Student: The target is an MpsC domain-containing protein from Alphaproteobacteria. Its site spans a helical face and neighboring strands and loops, and the binder is a nanobody.

Target: METVRTIDGEIEDIRDRISSTGDSVCELHLITSGGKEKCFAYADKATIVQNLLKKMQELATRNGVAHIKELHVRVEVTGIVKNQSSSKDLIVTAVKIQQ

Starting binder: QVQLVESGGALVQPGGSLRLSCAASGFYSNILVVRWYRQAPGKEREWVAAISRLSGSTTYEDSVKGRFTISRDDARNTVYLQMNSLKPEDTAVYYCAATAFPNTNSPILELGITHWGQGTQVTVSS

Folding the sequences together gives this model.
């Protein structure tokens, strides 16, 4: 059984990698009112988070800051949590930049 | 206009080397990841190597590790696959694929679109 969650937070970090099978994997690290959260994006959904990283890197360059966390960007993340899984990882399905 | 163009495929002897190029026109700055695939006659297309344009992270399929190197040249809008110590089993049509985001100001982030090249033939034979 899968549960949909929506969380709101400030981006602390985004980590981009490519798996041993060639698929994109991204970790989205958020600071929320309930503490720190890690969200994971896989395969085609990872491209959503990669595009966010690209946009934030461009903005960081324009503003002369070294780390994307200094941009204080807030996002709303929608994802799936599998109730059968002990990890309770949030698997990203959508991201919206908050203003 | 968005295009990916592969080049560099040739007939080579076993143990030889080739460098394949994947040139992107009109959208290189939007590319997130470039992957090389290959398809041998009678076989399914298989992934070979990948590079993230954002982080520079690279990953290779096990059978090509240590022999193939994926790289990028952002000034020339091109990704390369250097293939060394070529074997007959490397014979295939090689395709590059680039996942890119269209330019948009939307606060809702959408899936990227994967673009494919036409393929370039690599033949390893005496």
């Amino acid at each position: 059984m899968e549960t949909v969650r929506t969380i709101d937070g400030e981006i602390e970090d985004i980590r981009d990698r490519i798996s041993s099978t060639g698929d994109s994997v991204c970790e989205l690290h958020l600071i929320t009112s309930g503490g720190k959260e890690k969200c994971f994006a896989y395969a085609d959904k990872a491209t959503i988070v990669q595009n966010l990283l690209k946009k934030m890197q461009e903005l960081a360059t324009r503003n002369g800051v070294a780390h994307i966390k200094e941009l204080h960007v807030r996002v709303e993340v929608t994802g799936i949590v599998k109730n059968q899984s002990s990890s309770k990882d949030l698997i990203v399905t959508a991201v919206k930049i908050q203003q | 206009q968005v295009q990916l163009v592969e080049s560099g495929g040739a007939l080579v002897q076993p143990g030889g080397s080739l460098r394949l190029s994947c040139a992107a026109s009109g959208f290189y700055s939007n590319i997130l990841v470039v992957r090389w695939y290959r398809q041998a006659p009678g076989k399914e297309r298989e992934w070979v190597a990948a590079i993230s344009r954002l982080s520079g992270s690279t990953t290779y399929e096990d059978s090509v590790k240590g022999r193939f190197t994926i790289s990028r040249d952002d000034a020339r809008n091109t990704v390369y696959l250097q293939m060394n110590s070529l074997k007959p089993e490397d014979t295939a049509v090689y395709y590059c694929a680039a996942t890119a985001f269209p330019n948009t100001n939307s606060p809702i982030l959408e899936l990227g679109i994967t673009h494919w090249g036409q393929g370039t033939q690599v033949t390893v034979s005496s």

Tutor: All structures and binding effects here are computed, not measured. Each round makes replacements in the baseline, the best design so far.

Student: My claim is that S55N+P107F binds better than the start. Agree or disagree?

Tutor: Disagree; it's predicted to bind far worse. The binder's Ser55, in CDR2, hydrogen-bonds to target Asp16, while Pro107, in CDR3, pairs backbones with target Ile97. The variant has no reliable modelled placement, and this round can't apportion blame.

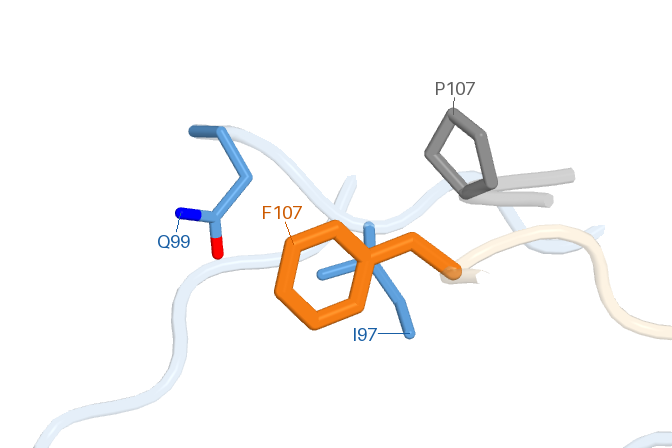
P107F near target Ile97 and Gln99, with the old side chain gray, the new one orange and target residues blue. Each close-up shows one of several predicted models, with close polar atoms joined by dashes; only those that persist from model to model count as bonds in the text.

Student: I'm worried S55H might wreck binding. Should I be?

Tutor: Yes, binding is predicted to worsen sharply. Serine's small hydroxyl reaches target Asp16, whereas histidine leaves no trustworthy complex. Its ring may be too bulky there.

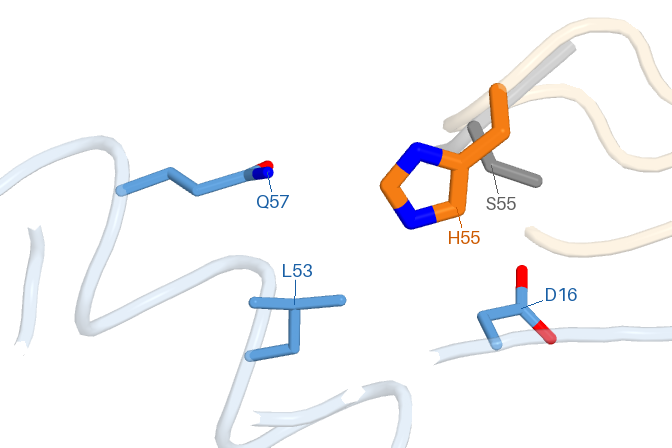
S55H beside target Asp16, Leu53 and Gln57.

Student: What's I113K likely to do to binding?

Tutor: Enhance it, the prediction says, so it joins the baseline. Neither residue at this CDR3 position keeps hold of the target. Elsewhere, binder Leu54 meets target Asp16 and binder Glu110's backbone bonds to target Asn51, while binder Leu32 and Ser55 lose their links to target Thr47 and Asp16. The benefit seems indirect.

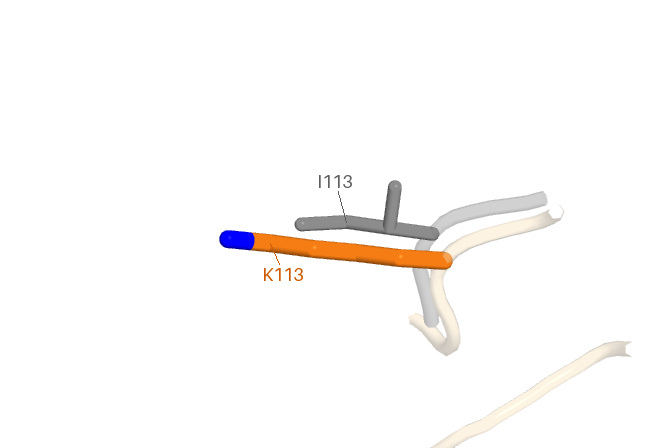
I113K, with no target residue close enough to draw.

Student: What happens to binding when the binder carries R35Q?

Tutor: Predicted binding deteriorates. Arg35, in CDR1, hydrogen-bonds to the target's Ser24 and Gly22 backbone. Glutamine only grazes Gly22, probably because it's too short to bridge them.

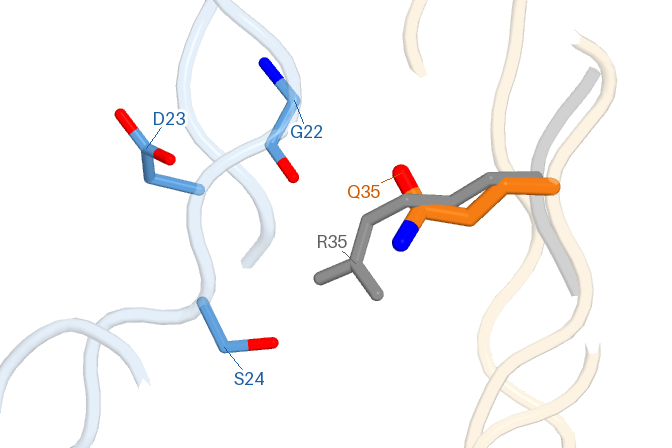
R35Q beside target Gly22, Asp23 and Ser24.

Student: I say L111T+G112S beats the baseline. Agree?

Tutor: Agree, it's predicted to bind better, and both CDR3 replacements carry forward. Leu111 lies against target Asp44, Lys45 and Ile48; the smaller threonine keeps only Ile48. Ser112 retains the backbone bond to target Thr47, nestles against it and adds a hydrogen bond to target Asn51. Polar groups plausibly suit this partly polar helix, but either replacement could be responsible.

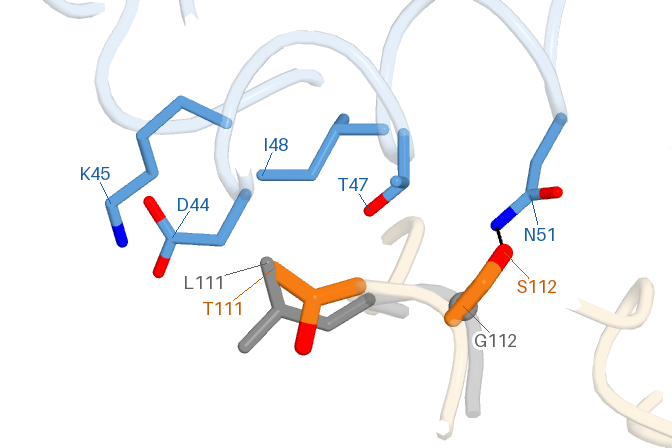
L111T+G112S beside target Asp44, Thr47, Ile48 and Asn51.

Student: Should I worry about going back with T111L alone?

Tutor: Yes, predicted binding falls steeply. Leucine regains target Asp44 and Lys45, but binder Glu110 and Ser112 lose their bonds to target Asn51, and binder Arg53 sits near the like-charged target Lys54. Threonine appears to matter here, at least alongside Ser112.

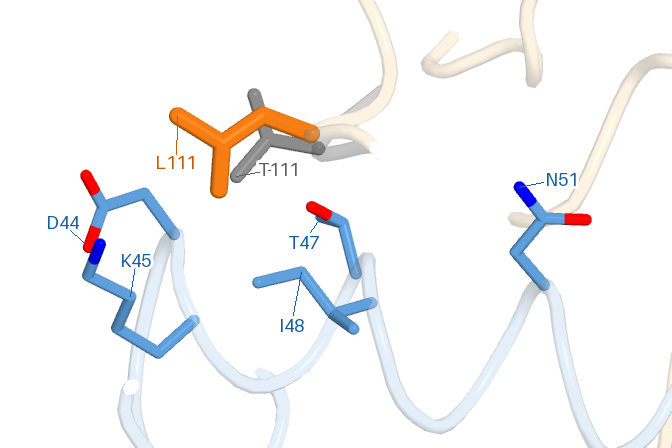
T111L beside target Asp44, Lys45, Ile48 and Asn51.

Student: What's L54Y+P107M likely to do?

Tutor: Greatly diminish predicted binding. Leu54, in CDR2, rests against target Gln50, Leu53 and Lys54, and binder Pro107 against target Ile97. With both enlarged, the binder's position is too uncertain to read new contacts.

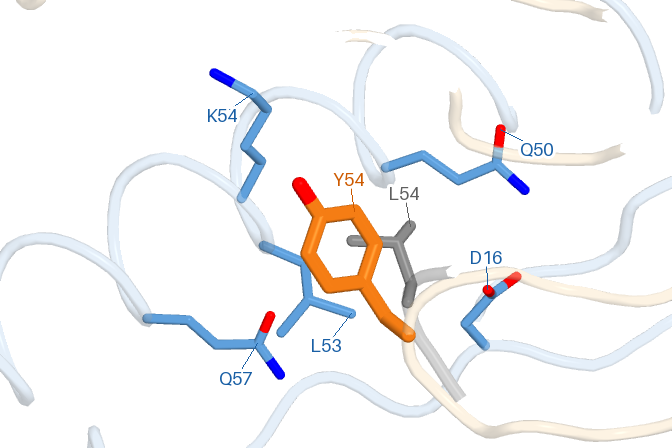
L54Y among target Gln50, Leu53 and Lys54.

Student: What happens when the binder carries L32Q+S112H?

Tutor: Binding is expected to deteriorate. In CDR1, Leu32 touches target Gln50 and Lys54; glutamine keeps only Lys54. His112 still bonds to target Thr47 and Asn51, but binder Thr59 and Glu110 lose hydrogen bonds to target Ile18 and Asn51. Lost nonpolar packing or added bulk could be responsible.

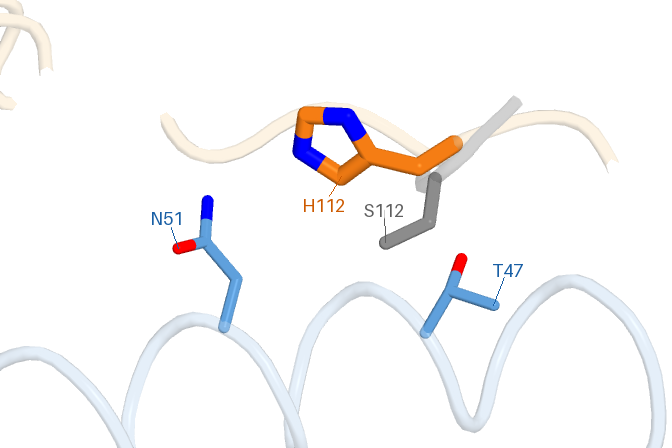
S112H beside target Thr47 and Asn51.

Student: Claim: P107L makes a better binder than the baseline. Agree or disagree?

Tutor: Disagree; modelled binding is worse. Leucine keeps both the backbone bond and the packing with target Ile97, so the contacts don't explain it. Proline's rigidity may help shape the loop.

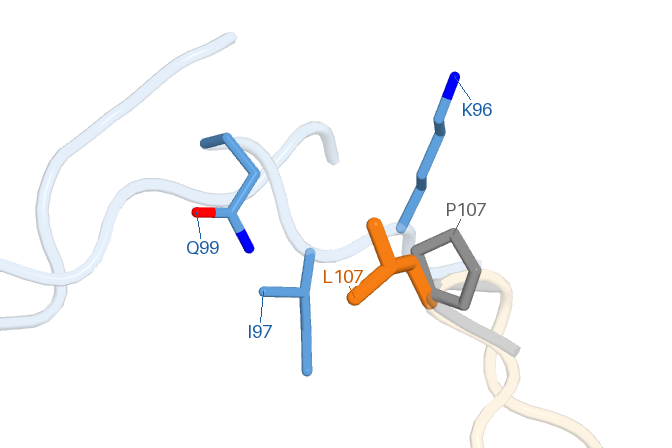
P107L near target Lys96, Ile97 and Gln99.

Student: I'm worried about L54Y by itself. Should I be?

Tutor: Yes, binding is predicted to be far worse. Leucine fits against target Gln50, Leu53 and Lys54, while tyrosine yields no credible arrangement, perhaps for lack of room. This replacement could account for the L54Y+P107M result unaided.

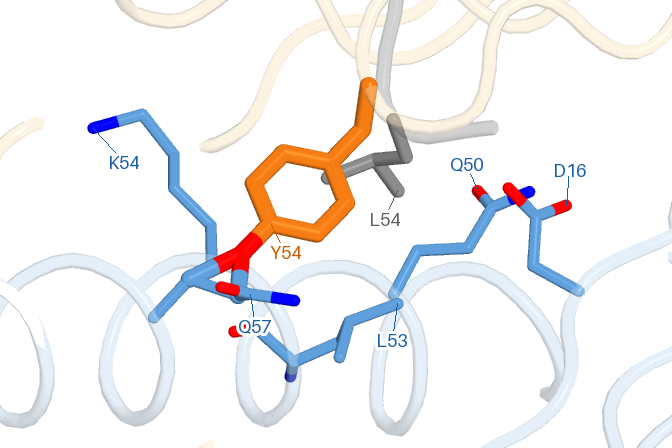
L54Y among target Asp16, Gln50, Leu53, Lys54 and Gln57.

Student: What's the likely effect of T58I?

Tutor: Stronger predicted binding, so it enters the baseline. Neither side chain at this CDR2 position steadily touches the target. Nearby, though, binder Ser52 gains packing with target Ile18, and binder Ser55 bonds to target Asp16's side chain and backbone. Isoleucine favors strand conformations and may steady this segment.

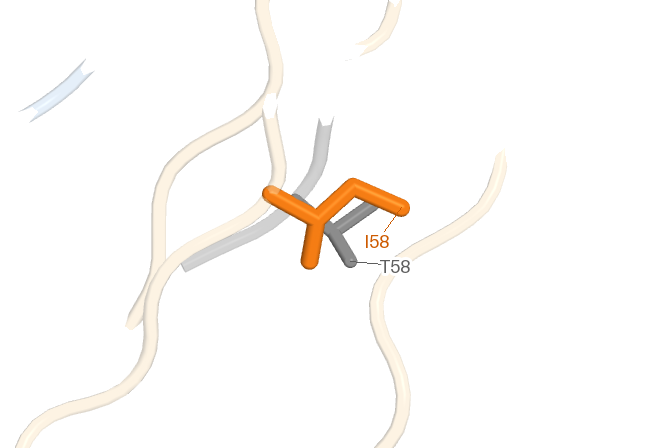
T58I, with no target residue near enough to show.

Student: What happens to binding with F101P+S112G?

Tutor: It improves in the prediction, and this becomes the baseline. Pro101, in CDR3, touches target Asn51 as phenylalanine does. Gly112 gives up packing against target Thr47 but keeps the backbone bond. Binder Asn30 and Leu54 gain hydrogen bonds to target Lys54 and Gln57, and binder Leu32 reaches Thr47, though Leu54 leaves target Asp16. The loops may seat better, but the credit can't be divided.

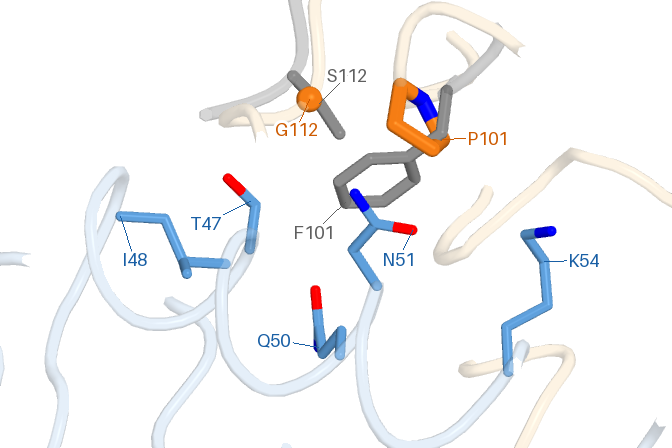
F101P+S112G beside target Thr47, Asn51 and Lys54.

Student: Suppose I claim G112K improves on that. Do you agree?

Tutor: No, it's computed to bind far worse. Lysine forms a salt bridge with target Asp44, but glycine's backbone bond to target Thr47 disappears. Binder Leu32 and Thr99 also leave Thr47, and binder Pro107 loses its bond to target Ile97. The long side chain seems to displace the loop.

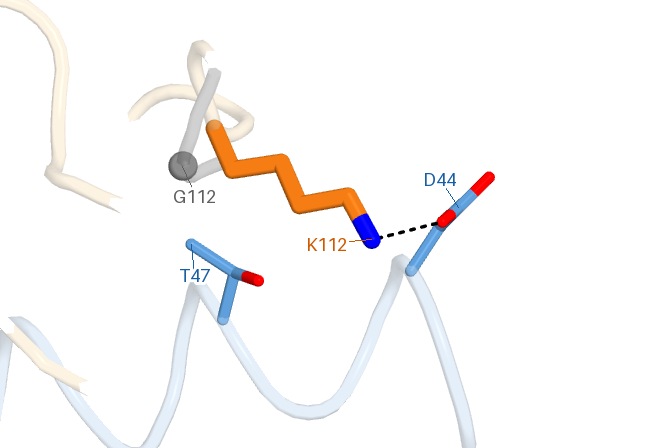
G112K beside target Asp44 and Thr47.

Student: Should I fear that V33L+L109Q wrecks binding?

Tutor: Yes, a large loss is predicted. Leu109, in CDR3, sits among target Leu52, Lys55, Val95 and Ile97 and pairs backbones with Val95; glutamine holds none of these. Leu33, in CDR1, presses on target Ile18, which valine only brushes, while binder Arg35 trades its bonds to target Gly22 and Ser24 for a salt bridge with Asp23. I suspect the polar amide suits that greasy patch poorly, though neither replacement is isolated.

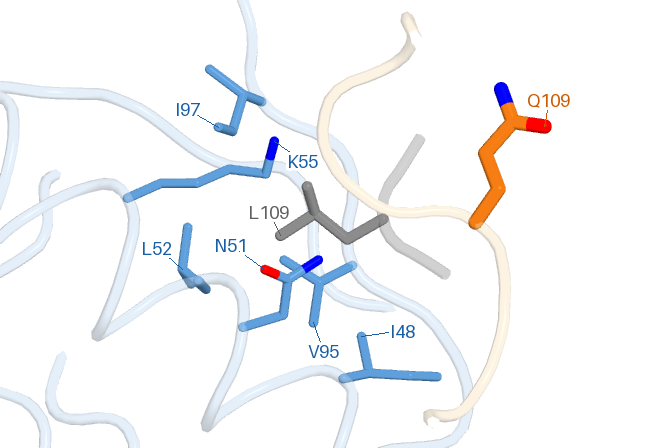
L109Q among target Leu52, Lys55, Val95 and Ile97.

Student: What's T111V likely to do?

Tutor: Likely nothing; predicted binding is about equal, so the baseline stands. Valine, similar in shape, keeps target Ile48 and adds Asp44, while binder Glu110 loses its bond to target Asn51. Threonine's hydroxyl appears dispensable.

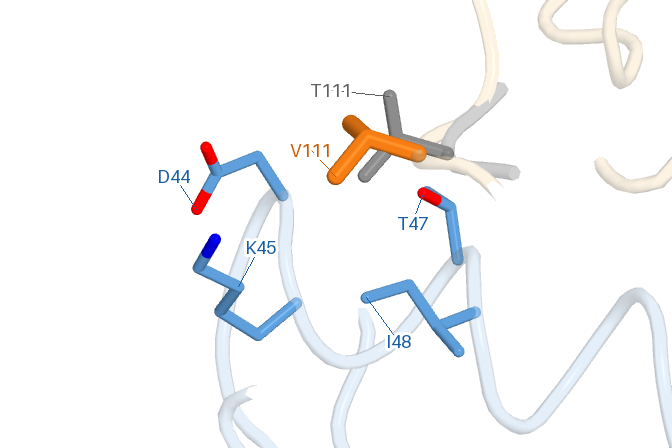
T111V beside target Asp44 and Ile48.

Student: What happens when the binder carries T111L+K113Y?

Tutor: Modelled binding stays about level, and neither replacement is kept. Leucine again spreads from target Ile48 to Asp44 and Lys45; tyrosine, like lysine, makes no lasting contact. Unlike the earlier T111L round, binder Glu110 doesn't lose its bond to target Asn51. Having Gly112 next door may accommodate leucine, or Tyr113 may compensate.

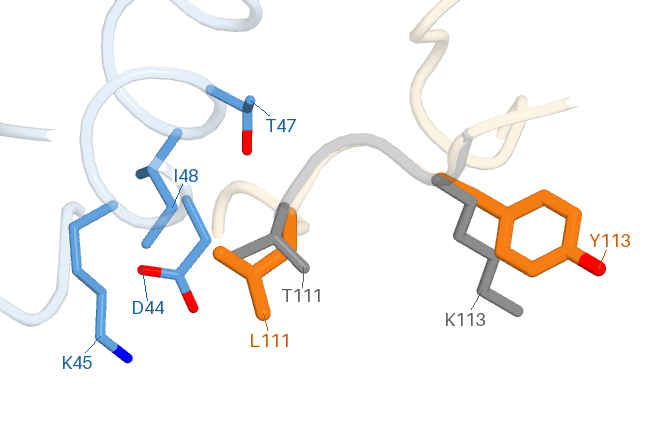
T111L+K113Y with target Asp44, Lys45, Thr47 and Ile48.

Student: Which design comes out best overall?

Tutor: The one carrying T58I+F101P+L111T+I113K, with position 112 back at glycine. It's predicted to bind far better than the start, with a confidently modelled interface.

Its sequence: QVQLVESGGALVQPGGSLRLSCAASGFYSNILVVRWYRQAPGKEREWVAAISRLSGSITYEDSVKGRFTISRDDARNTVYLQMNSLKPEDTAVYYCAATAPPNTNSPILETGKTHWGQGTQVTVSS

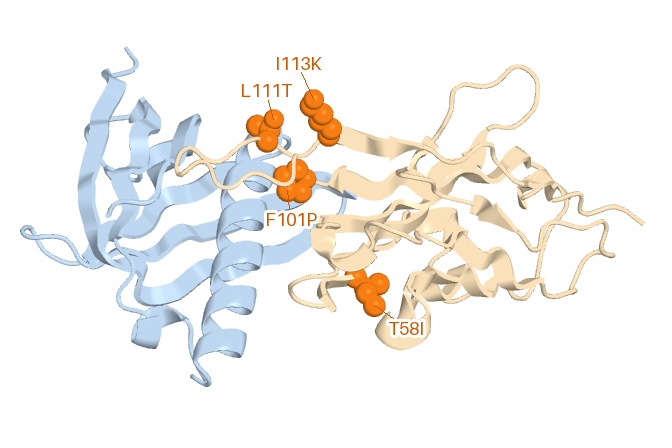
The final complex, with the target pale blue, the binder pale orange and side chains that differ from the start as orange spheres.

Student: So what does this target want from a binder?

Tutor: The predictions favor a CDR3 with hydrophobic Leu109 against target Leu52, Val95 and Ile97, and Pro107 pairing backbones with Ile97. Along the target's Thr47, Ile48 and Asn51, they favor compact binder residues: threonine or valine at 111, and Pro101 together with Gly112. Binder Leu32 and Leu54 supply nonpolar packing around target Gln50 and Lys54.

On the target's stretch from Asp16 to Ser24, they favor the binder's small Ser55 and long, hydrogen-bonding Arg35. Binder Ile58 and Lys113 help without steady contact, so positions beside the interface deserve attention too.

They disfavor tyrosine at binder position 54, histidine at 55, lysine at 112, shortening Arg35, replacing Pro107 and probably making 109 polar. A new salt bridge seems poor compensation when it costs the backbone hydrogen bonds that seat the loops.